Scientist: The starting design is a helical minibinder of 88 residues, set against UPF0235 protein A3F66_03150 from a candidate division TM6 bacterium.

Target: MPIILDIKVFPNSGKQEFKIDNDQLKCYLKSSPEKGKANQELIKMLSKQLNLGQFNFSILSGMTTRLKKVRVNTDLSLDEVLKRLNGAL

Starting binder: QGLSPRELRILRRFLRALLRRPFTNFSEFFQFFIRENGLGERFSPRQLESMRDFLEQQARLARDFYQEYRGGGSEEDFIEKYLREFFF

Computed backbone of the complex, before any changes:
């Protein structure tokens, strides 16, 4: 079953990292927020960390904001996904 | 990197179709694309739904990128530049 991730994105951060603080999934990425680059970098980072092809990800809301909802086409549970992301270094 | 060889082939065909065929309704365009490329029997309905959503976002991004594109004008030059910008 697809899951939905609520992610707060921090563009222009000089790093690529996922963290969970206060039950909020955060993504620090290098790209500027302009012209969809941050959105594409987010999908690329998720794809790499979860070992899922990029076609399995779509941004449902927050295309122009830092708080985003991302649908993930996976059979993993939300808890399993968050565990993989939080330990990604 | 980030796209499988299969995903890359599908995306290239999609971008080519996007450049060649104006549309006003993405769902209709996507169904045309799926039919023309024989993808309806290769993917589950859930996979097709996910692919549709992903490709719709790529269509928006590609159209914005095209408005600023100053390359040599061929479809393949644009597609390669788009892929380099956003996937490499």
């Amino acid at each position: 079953m697809p899951i939905i991730l609520d992610i707060k994105v921090f563009p222009n951060s000089g790093k690529q990292e996922f963290k969970i603080d206060n039950d909020q999934l955060k993504c620090y990425l290098k790209s500027s927020p302009e012209k969809g680059k941050a959105n594409q970098e987010l999908i690329k980072m998720l794809s790499k960390q979860l070992n899922l092809g990029q076609f399995n990800f779509s941004i449902l809301s927050g295309m122009t904001t830092r708080l985003k909802k991302v649908r993930v086409n996976t059979d993993l549970s939300l808890d399993e996904v968050l565990k993989r992301l939080n330990g990604a270094l | 990197q980030g796209l499988s060889p299969r995903e890359l082939r599908i995306l290239r065909r999609f971008l080519r179709a996007l450049l060649r065929r104006p549309f006003t309704n993405f769902s209709e365009f996507f169904q045309f694309f799926i039919r023309e490329n024989g993808l309806g029997e290769r993917f589950s309905p859930r996979q097709l739904e996910s692919m549709r959503d992903f490709l719709e976002q790529q269509a928006r991004l590609a159209r914005d990128f095209y408005q600023e594109y100053r390359g040599g004008g061929s479809e393949e030059d644009f597609i390669e530049k788009y892929l380099r910008e956003f996937f490499f």

How does it sit?

Colleague: Binder helix 3 runs across the target, from Pro2 and Asn73 past the Gly53 to Ile59 stretch to Lys35. Helix 1 helps enclose target Phe55, and helix 4 meets target Lys37 and Gln40. All structures and binding outcomes here come from computer prediction, with nothing measured at the bench.

Scientist: Take the binder swaps Phe54Leu + Leu55Val + Phe86Leu. Phe54 rests on target Gln54 and Phe55, Phe86 on target Gln40, and Leu55 has no regular partner.

Colleague: That design ranks far lower and cannot be placed reliably. Losing two aromatic faces may leave gaps, though the three swaps can't be separated.

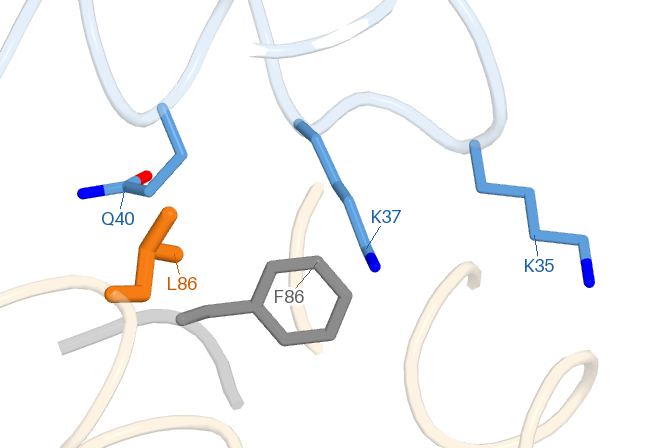
Phe86Leu, overlaid on the earlier pose, near target Lys35, Lys37 and Gln40, with the old side chain gray, the new one orange and target residues blue. In every panel, a dashed line is a polar contact in that particular model; some don't hold up in repeat predictions, and the text doesn't count them.

Scientist: What about Phe87His? The phenylalanine only grazes target Gln40 and Gln54.

Colleague: The predicted effect is negative, and the pose becomes uncertain. Such light contacts explain little; perhaps the greasy ring supports the binder's own fold.

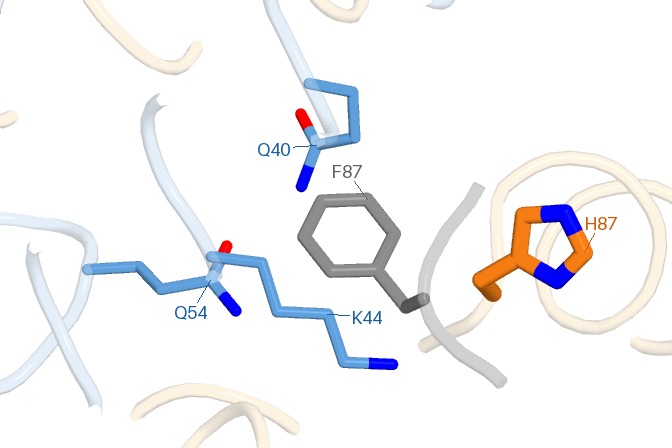
Phe87His near target Gln40, Lys44 and Gln54.

Scientist: And Gly2Tyr, where the glycine brushes target Ser47 and Gln54?

Colleague: It is inferior by the score, with no dependable pose. This loop may need glycine's small size or flexibility.

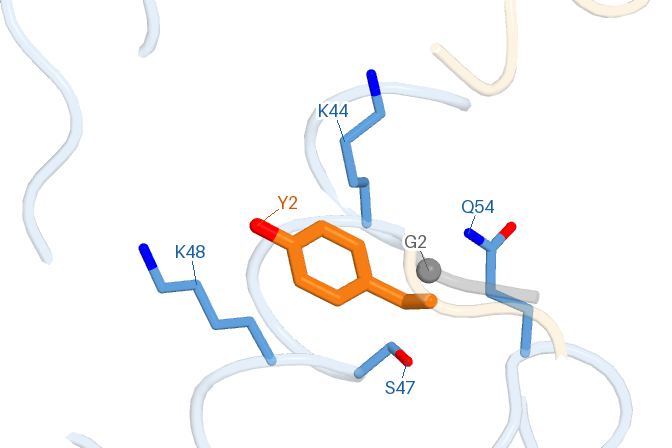
Gly2Tyr near target Lys44, Ser47, Lys48 and Gln54.

Scientist: Consider Glu7Gln + Leu61Phe + Glu85Gln. Glu7 hydrogen-bonds to the backbone of target Gln54 and Phe55, Leu61 skims target Lys35 and Gly36, and Glu85 pairs with target Lys37.

Colleague: It ranks lower, and its placement is unclear. Either lost charge, or the bulkier ring, could be responsible.

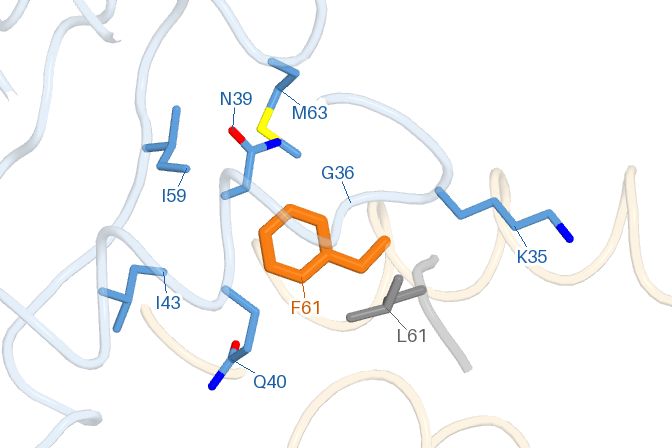
Leu61Phe near target Lys35, Gly36 and Gln40.

Scientist: How does Arg46Asn + Glu49Asn + Glu68Asp fare? Arg46 touches target Pro2 and Asn73 and forms a salt bridge with Asp75. Glu68 forms one with target Lys35, while Glu49 has no lasting contact.

Colleague: This design is inferior by the score and yields no trustworthy pose. The shorter side chains may fail to reach their partners.

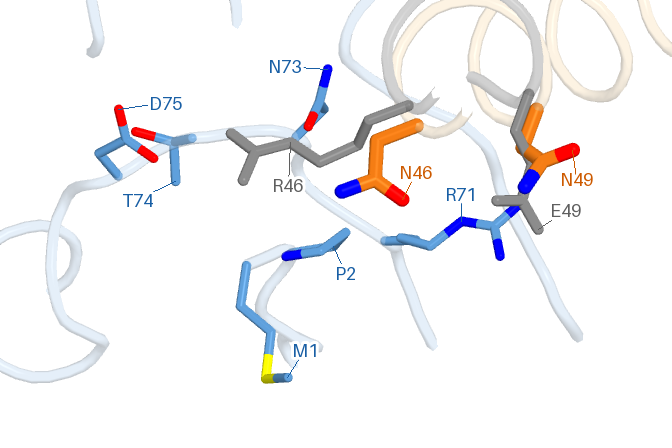
Arg46Asn and Glu49Asn near target Pro2, Arg71, Asn73 and Asp75.

Scientist: Ser50 hydrogen-bonds to the backbone of target Phe55 and touches Asn73. What does Ser50Phe do?

Colleague: It ranks far higher and becomes the incumbent, the design that later swaps build on. The ring nestles among target Pro2, Asn56, Phe57, Ser58, Arg71, Val72 and Asn73, apparently filling a hollow that serine leaves open. Binder Glu49 also gains a salt bridge to target Arg71, and binder Asp53 a hydrogen bond to target Ser58.

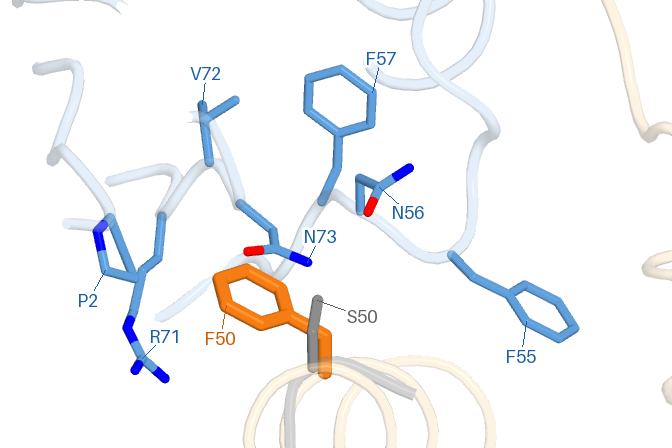
Ser50Phe among target Pro2, Asn56, Phe57, Arg71, Val72 and Asn73.

Scientist: What of Arg46Lys alone, at the arginine touching target Pro2, Asn73 and Asp75?

Colleague: The predicted effect is negative. Lysine still lies against Pro2 and Asn73 but loses the hydrogen bond to Asn73 and the salt bridge to Asp75. Arginine's longer, forked tip probably serves here better than charge alone.

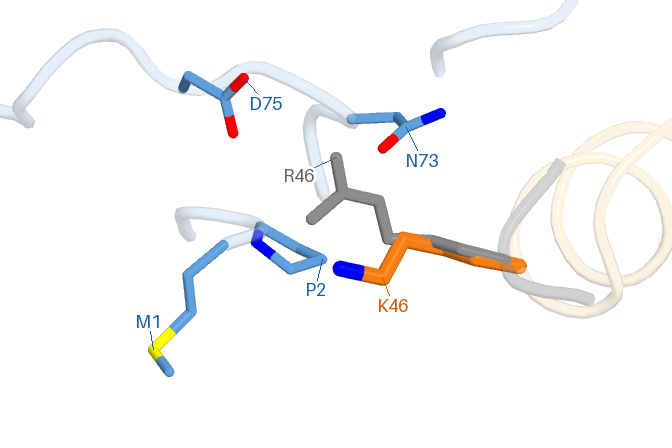
Arg46Lys near target Pro2, Asn73 and Asp75.

Scientist: And Glu7Met + Arg46Lys? That also replaces the glutamate lying on target Gly53 and Phe55 and bonding to the backbone there.

Colleague: It ranks far below the incumbent, without a reliable pose. The drop exceeds that of Arg46Lys alone, which implicates Glu7Met. Methionine presumably cannot replace a carboxylate that accepts backbone hydrogen bonds.

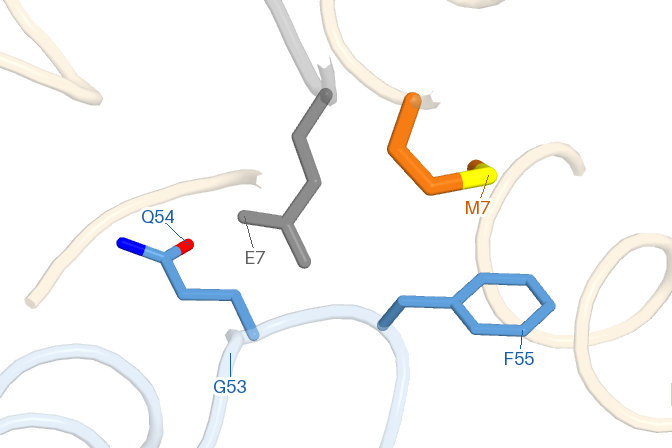
Glu7Met near target Gly53, Gln54 and Phe55.

Scientist: Take Phe50Leu + Leu61Ser, with Phe50 in its hollow and Leu61 now against target Gly36.

Colleague: By the score it is far inferior, and no clear pose emerges. Branched leucine may fit the hollow less well than a flat ring, but the serine could contribute too.

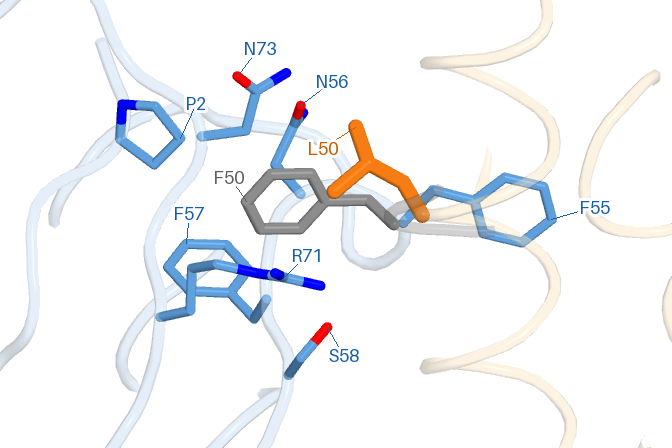
Phe50Leu near target Pro2, Asn56, Phe57, Arg71 and Asn73.

Scientist: What does Leu61Asn do at that Gly36 contact?

Colleague: It ranks higher and is kept. Asparagine hardly meets Gly36, while binder Phe54 gains target Ile43 and binder Phe86 gains target Lys37. The binder may settle better, though the asparagine's own contacts don't show why.

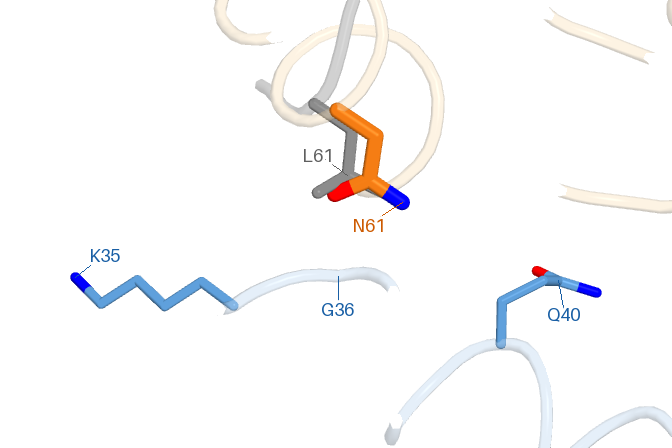
Leu61Asn near target Lys35, Gly36 and Gln40.

Scientist: Phe50Tyr adds a hydroxyl to the ring between target Pro2, Phe57 and Arg71. What happens?

Colleague: The predicted effect is strongly negative, and the pose is no longer dependable. The hollow may lack room or a bonding partner for that hydroxyl.

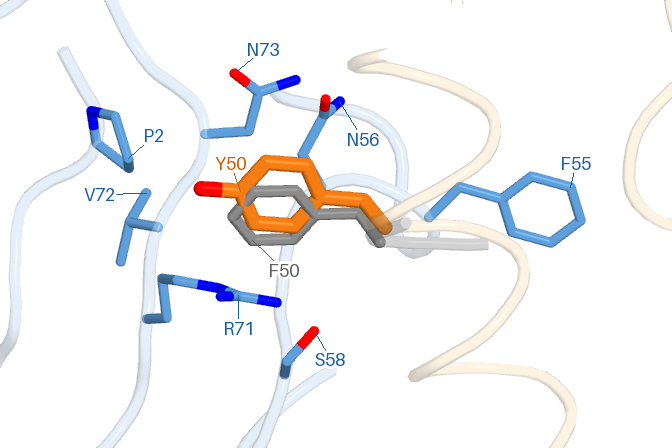
Phe50Tyr near target Pro2, Asn56, Arg71, Val72 and Asn73.

Scientist: How about Gln1Ser + Phe86Tyr? Gln1 brushes target Lys44 and Gln54, and Phe86 lies against target Gly36, Lys37 and Gln40.

Colleague: The pair is superior by the score and carries forward. Ser1's backbone hydrogen-bonds to target Gln54. Tyr86 stays on Lys37 and Gln40 and bonds to the backbone of target Lys35, so this hydroxyl seems to have a partner. Binder Phe87 also gains a backbone bond to target Lys44. Neither swap can take sole credit.

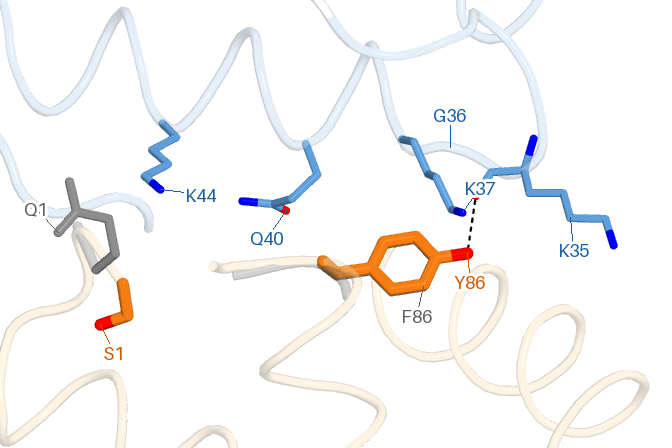
Phe86Tyr and Gln1Ser with target Lys35, Lys37, Gln40 and Lys44.

Scientist: Consider Gln57Met + Glu85Tyr + Phe88Asp. Gln57 now touches target Met63, Glu85 has its salt bridge to target Lys37, and Phe88 grazes target Lys44.

Colleague: The predicted effect is positive, making this the incumbent. Met57 reaches both Ile43 and Met63 on the target, a plausible hydrophobic match. Tyr85 gives up the salt bridge but lies along Lys37 and bonds to it through its own backbone. Asp88 remains peripheral. The gain belongs to the set.

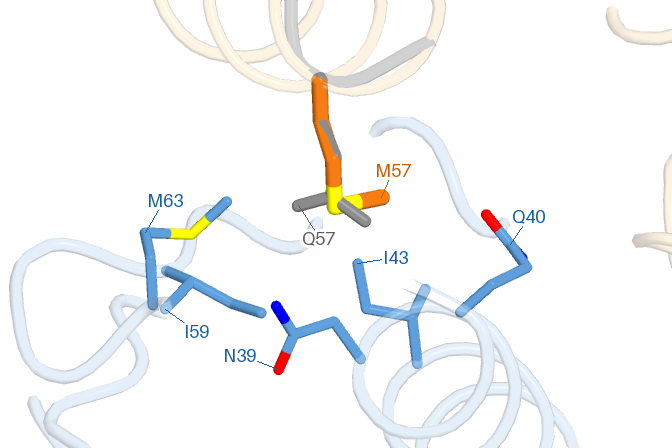
Gln57Met near target Ile43, Ile59 and Met63.

Scientist: And Phe50Tyr + Phe54His + Asp64Tyr? Phe50 fills the hollow, Phe54 covers target Ile43, Gln54 and Phe55, and Asp64 touches target Lys35.

Colleague: It ranks lower. His54 keeps those contacts and adds hydrogen bonds to the target backbone, and Tyr64 stays on Lys35. But Tyr50 retains only target Arg71, Val72 and Asn73, and binder Arg46 loses its packing. Poorer filling of the hollow may outweigh the new bonds.

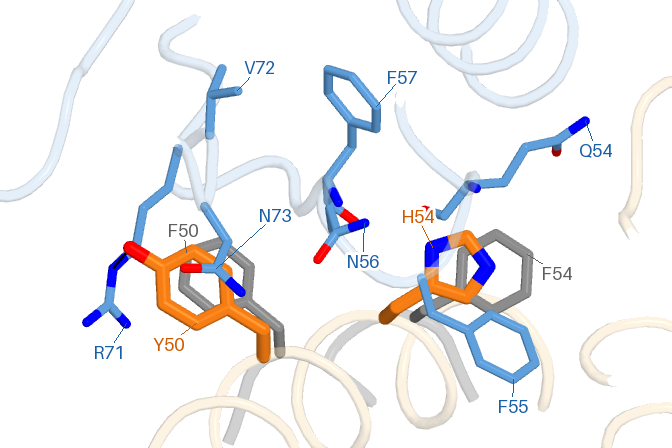
Phe50Tyr and Phe54His near target Gln54, Phe55, Phe57, Arg71 and Asn73.

Scientist: What about Ser1Gln + Glu49Arg + Phe50Ala? Ser1 bonds to target Gln54, Glu49 pairs with target Arg71, and Phe50 occupies the hollow.

Colleague: That design is far inferior by the score. Gln1 loses the bond, Arg49 scarcely meets the like-charged Arg71, and Ala50 touches only target Asn73. Salt bridges return from binder Arg46 and Asp53 to target Asp75 and Arg71, but evidently don't compensate. The emptied hollow is a likely cause, though not an isolated one.

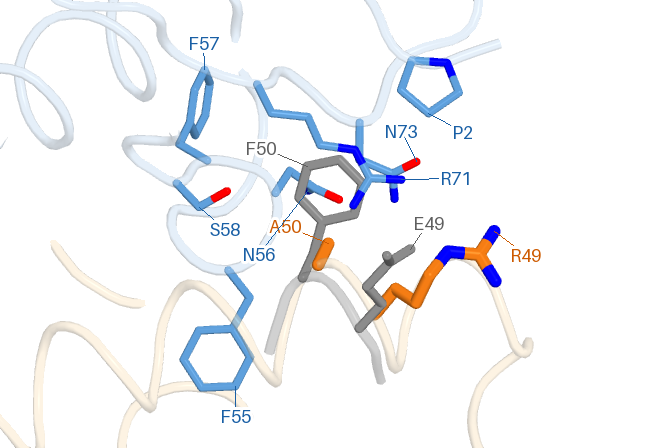
Phe50Ala and Glu49Arg near target Pro2, Phe57, Arg71 and Asn73.

Scientist: Glu68Arg reverses the charge that pairs with target Lys35. How does it compare?

Colleague: It ranks about level, so the incumbent stays. Arg68 pairs with target Glu34 instead, while binder Tyr86 loses its Lys35 bond and Gln40 contact. With both charges available, this loop seems to accept either partner.

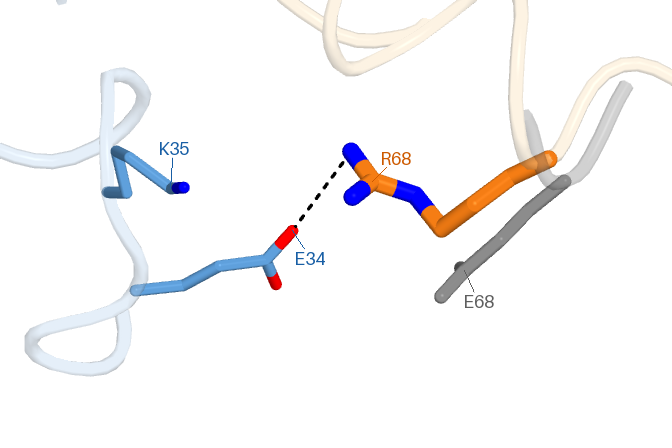
Glu68Arg beside target Glu34 and Lys35.

Scientist: And Phe50Lys, replacing the ring that sits among target Pro2, Phe57 and Val72?

Colleague: It ranks far lower. Lysine hydrogen-bonds to target Asn56 and touches Asn73, but the other contacts go, as does binder Arg46's packing. A thin, charged chain probably fills the hollow poorly, especially beside positive target Arg71.

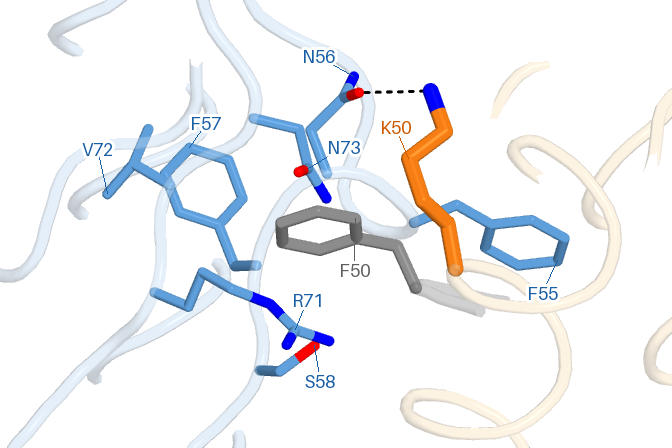
Phe50Lys near target Asn56, Phe57, Arg71 and Asn73.

Scientist: Which design is best overall?

Colleague: The one carrying Gln1Ser + Ser50Phe + Gln57Met + Leu61Asn + Glu85Tyr + Phe86Tyr + Phe88Asp. It ranks far above the start, with a confidently predicted interface.

Final binder: SGLSPRELRILRRFLRALLRRPFTNFSEFFQFFIRENGLGERFSPRQLEFMRDFLEMQARNARDFYQEYRGGGSEEDFIEKYLRYYFD

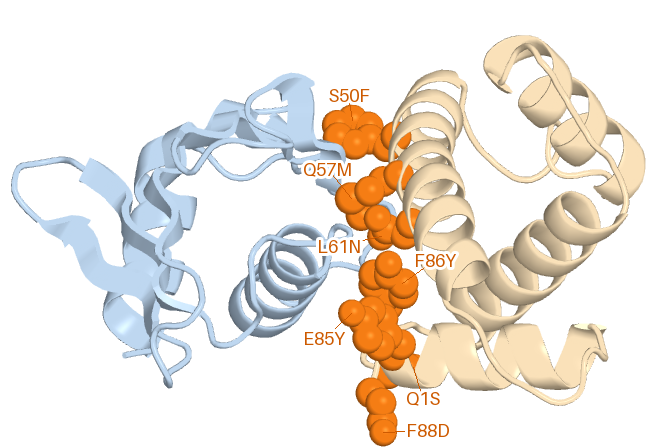
The final complex, with the target pale blue, the binder pale orange and side chains that differ from the start as orange spheres.

Scientist: So what does this target want from a binder?

Colleague: Above all, the predictions favor phenylalanine at binder position 50, in the hollow around target Pro2, Phe57 and Val72. Tyrosine or lysine alone costs heavily there, and designs with leucine or alanine also fall far. They favor Glu7 for bonding to the target backbone, arginine over lysine at 46, Gly2 over tyrosine, Phe87 over histidine and Asn61 over leucine.

With less certainty, since these are never varied alone, they favor hydrophobic Phe54 and Met57 against target Ile43, Glu49 facing target Arg71, and tyrosines at 85 and 86 along target Lys37. Binder position 68 tolerates either charge. The main thing to avoid is trading the close fit of Phe50 for extra hydrogen bonds or salt bridges.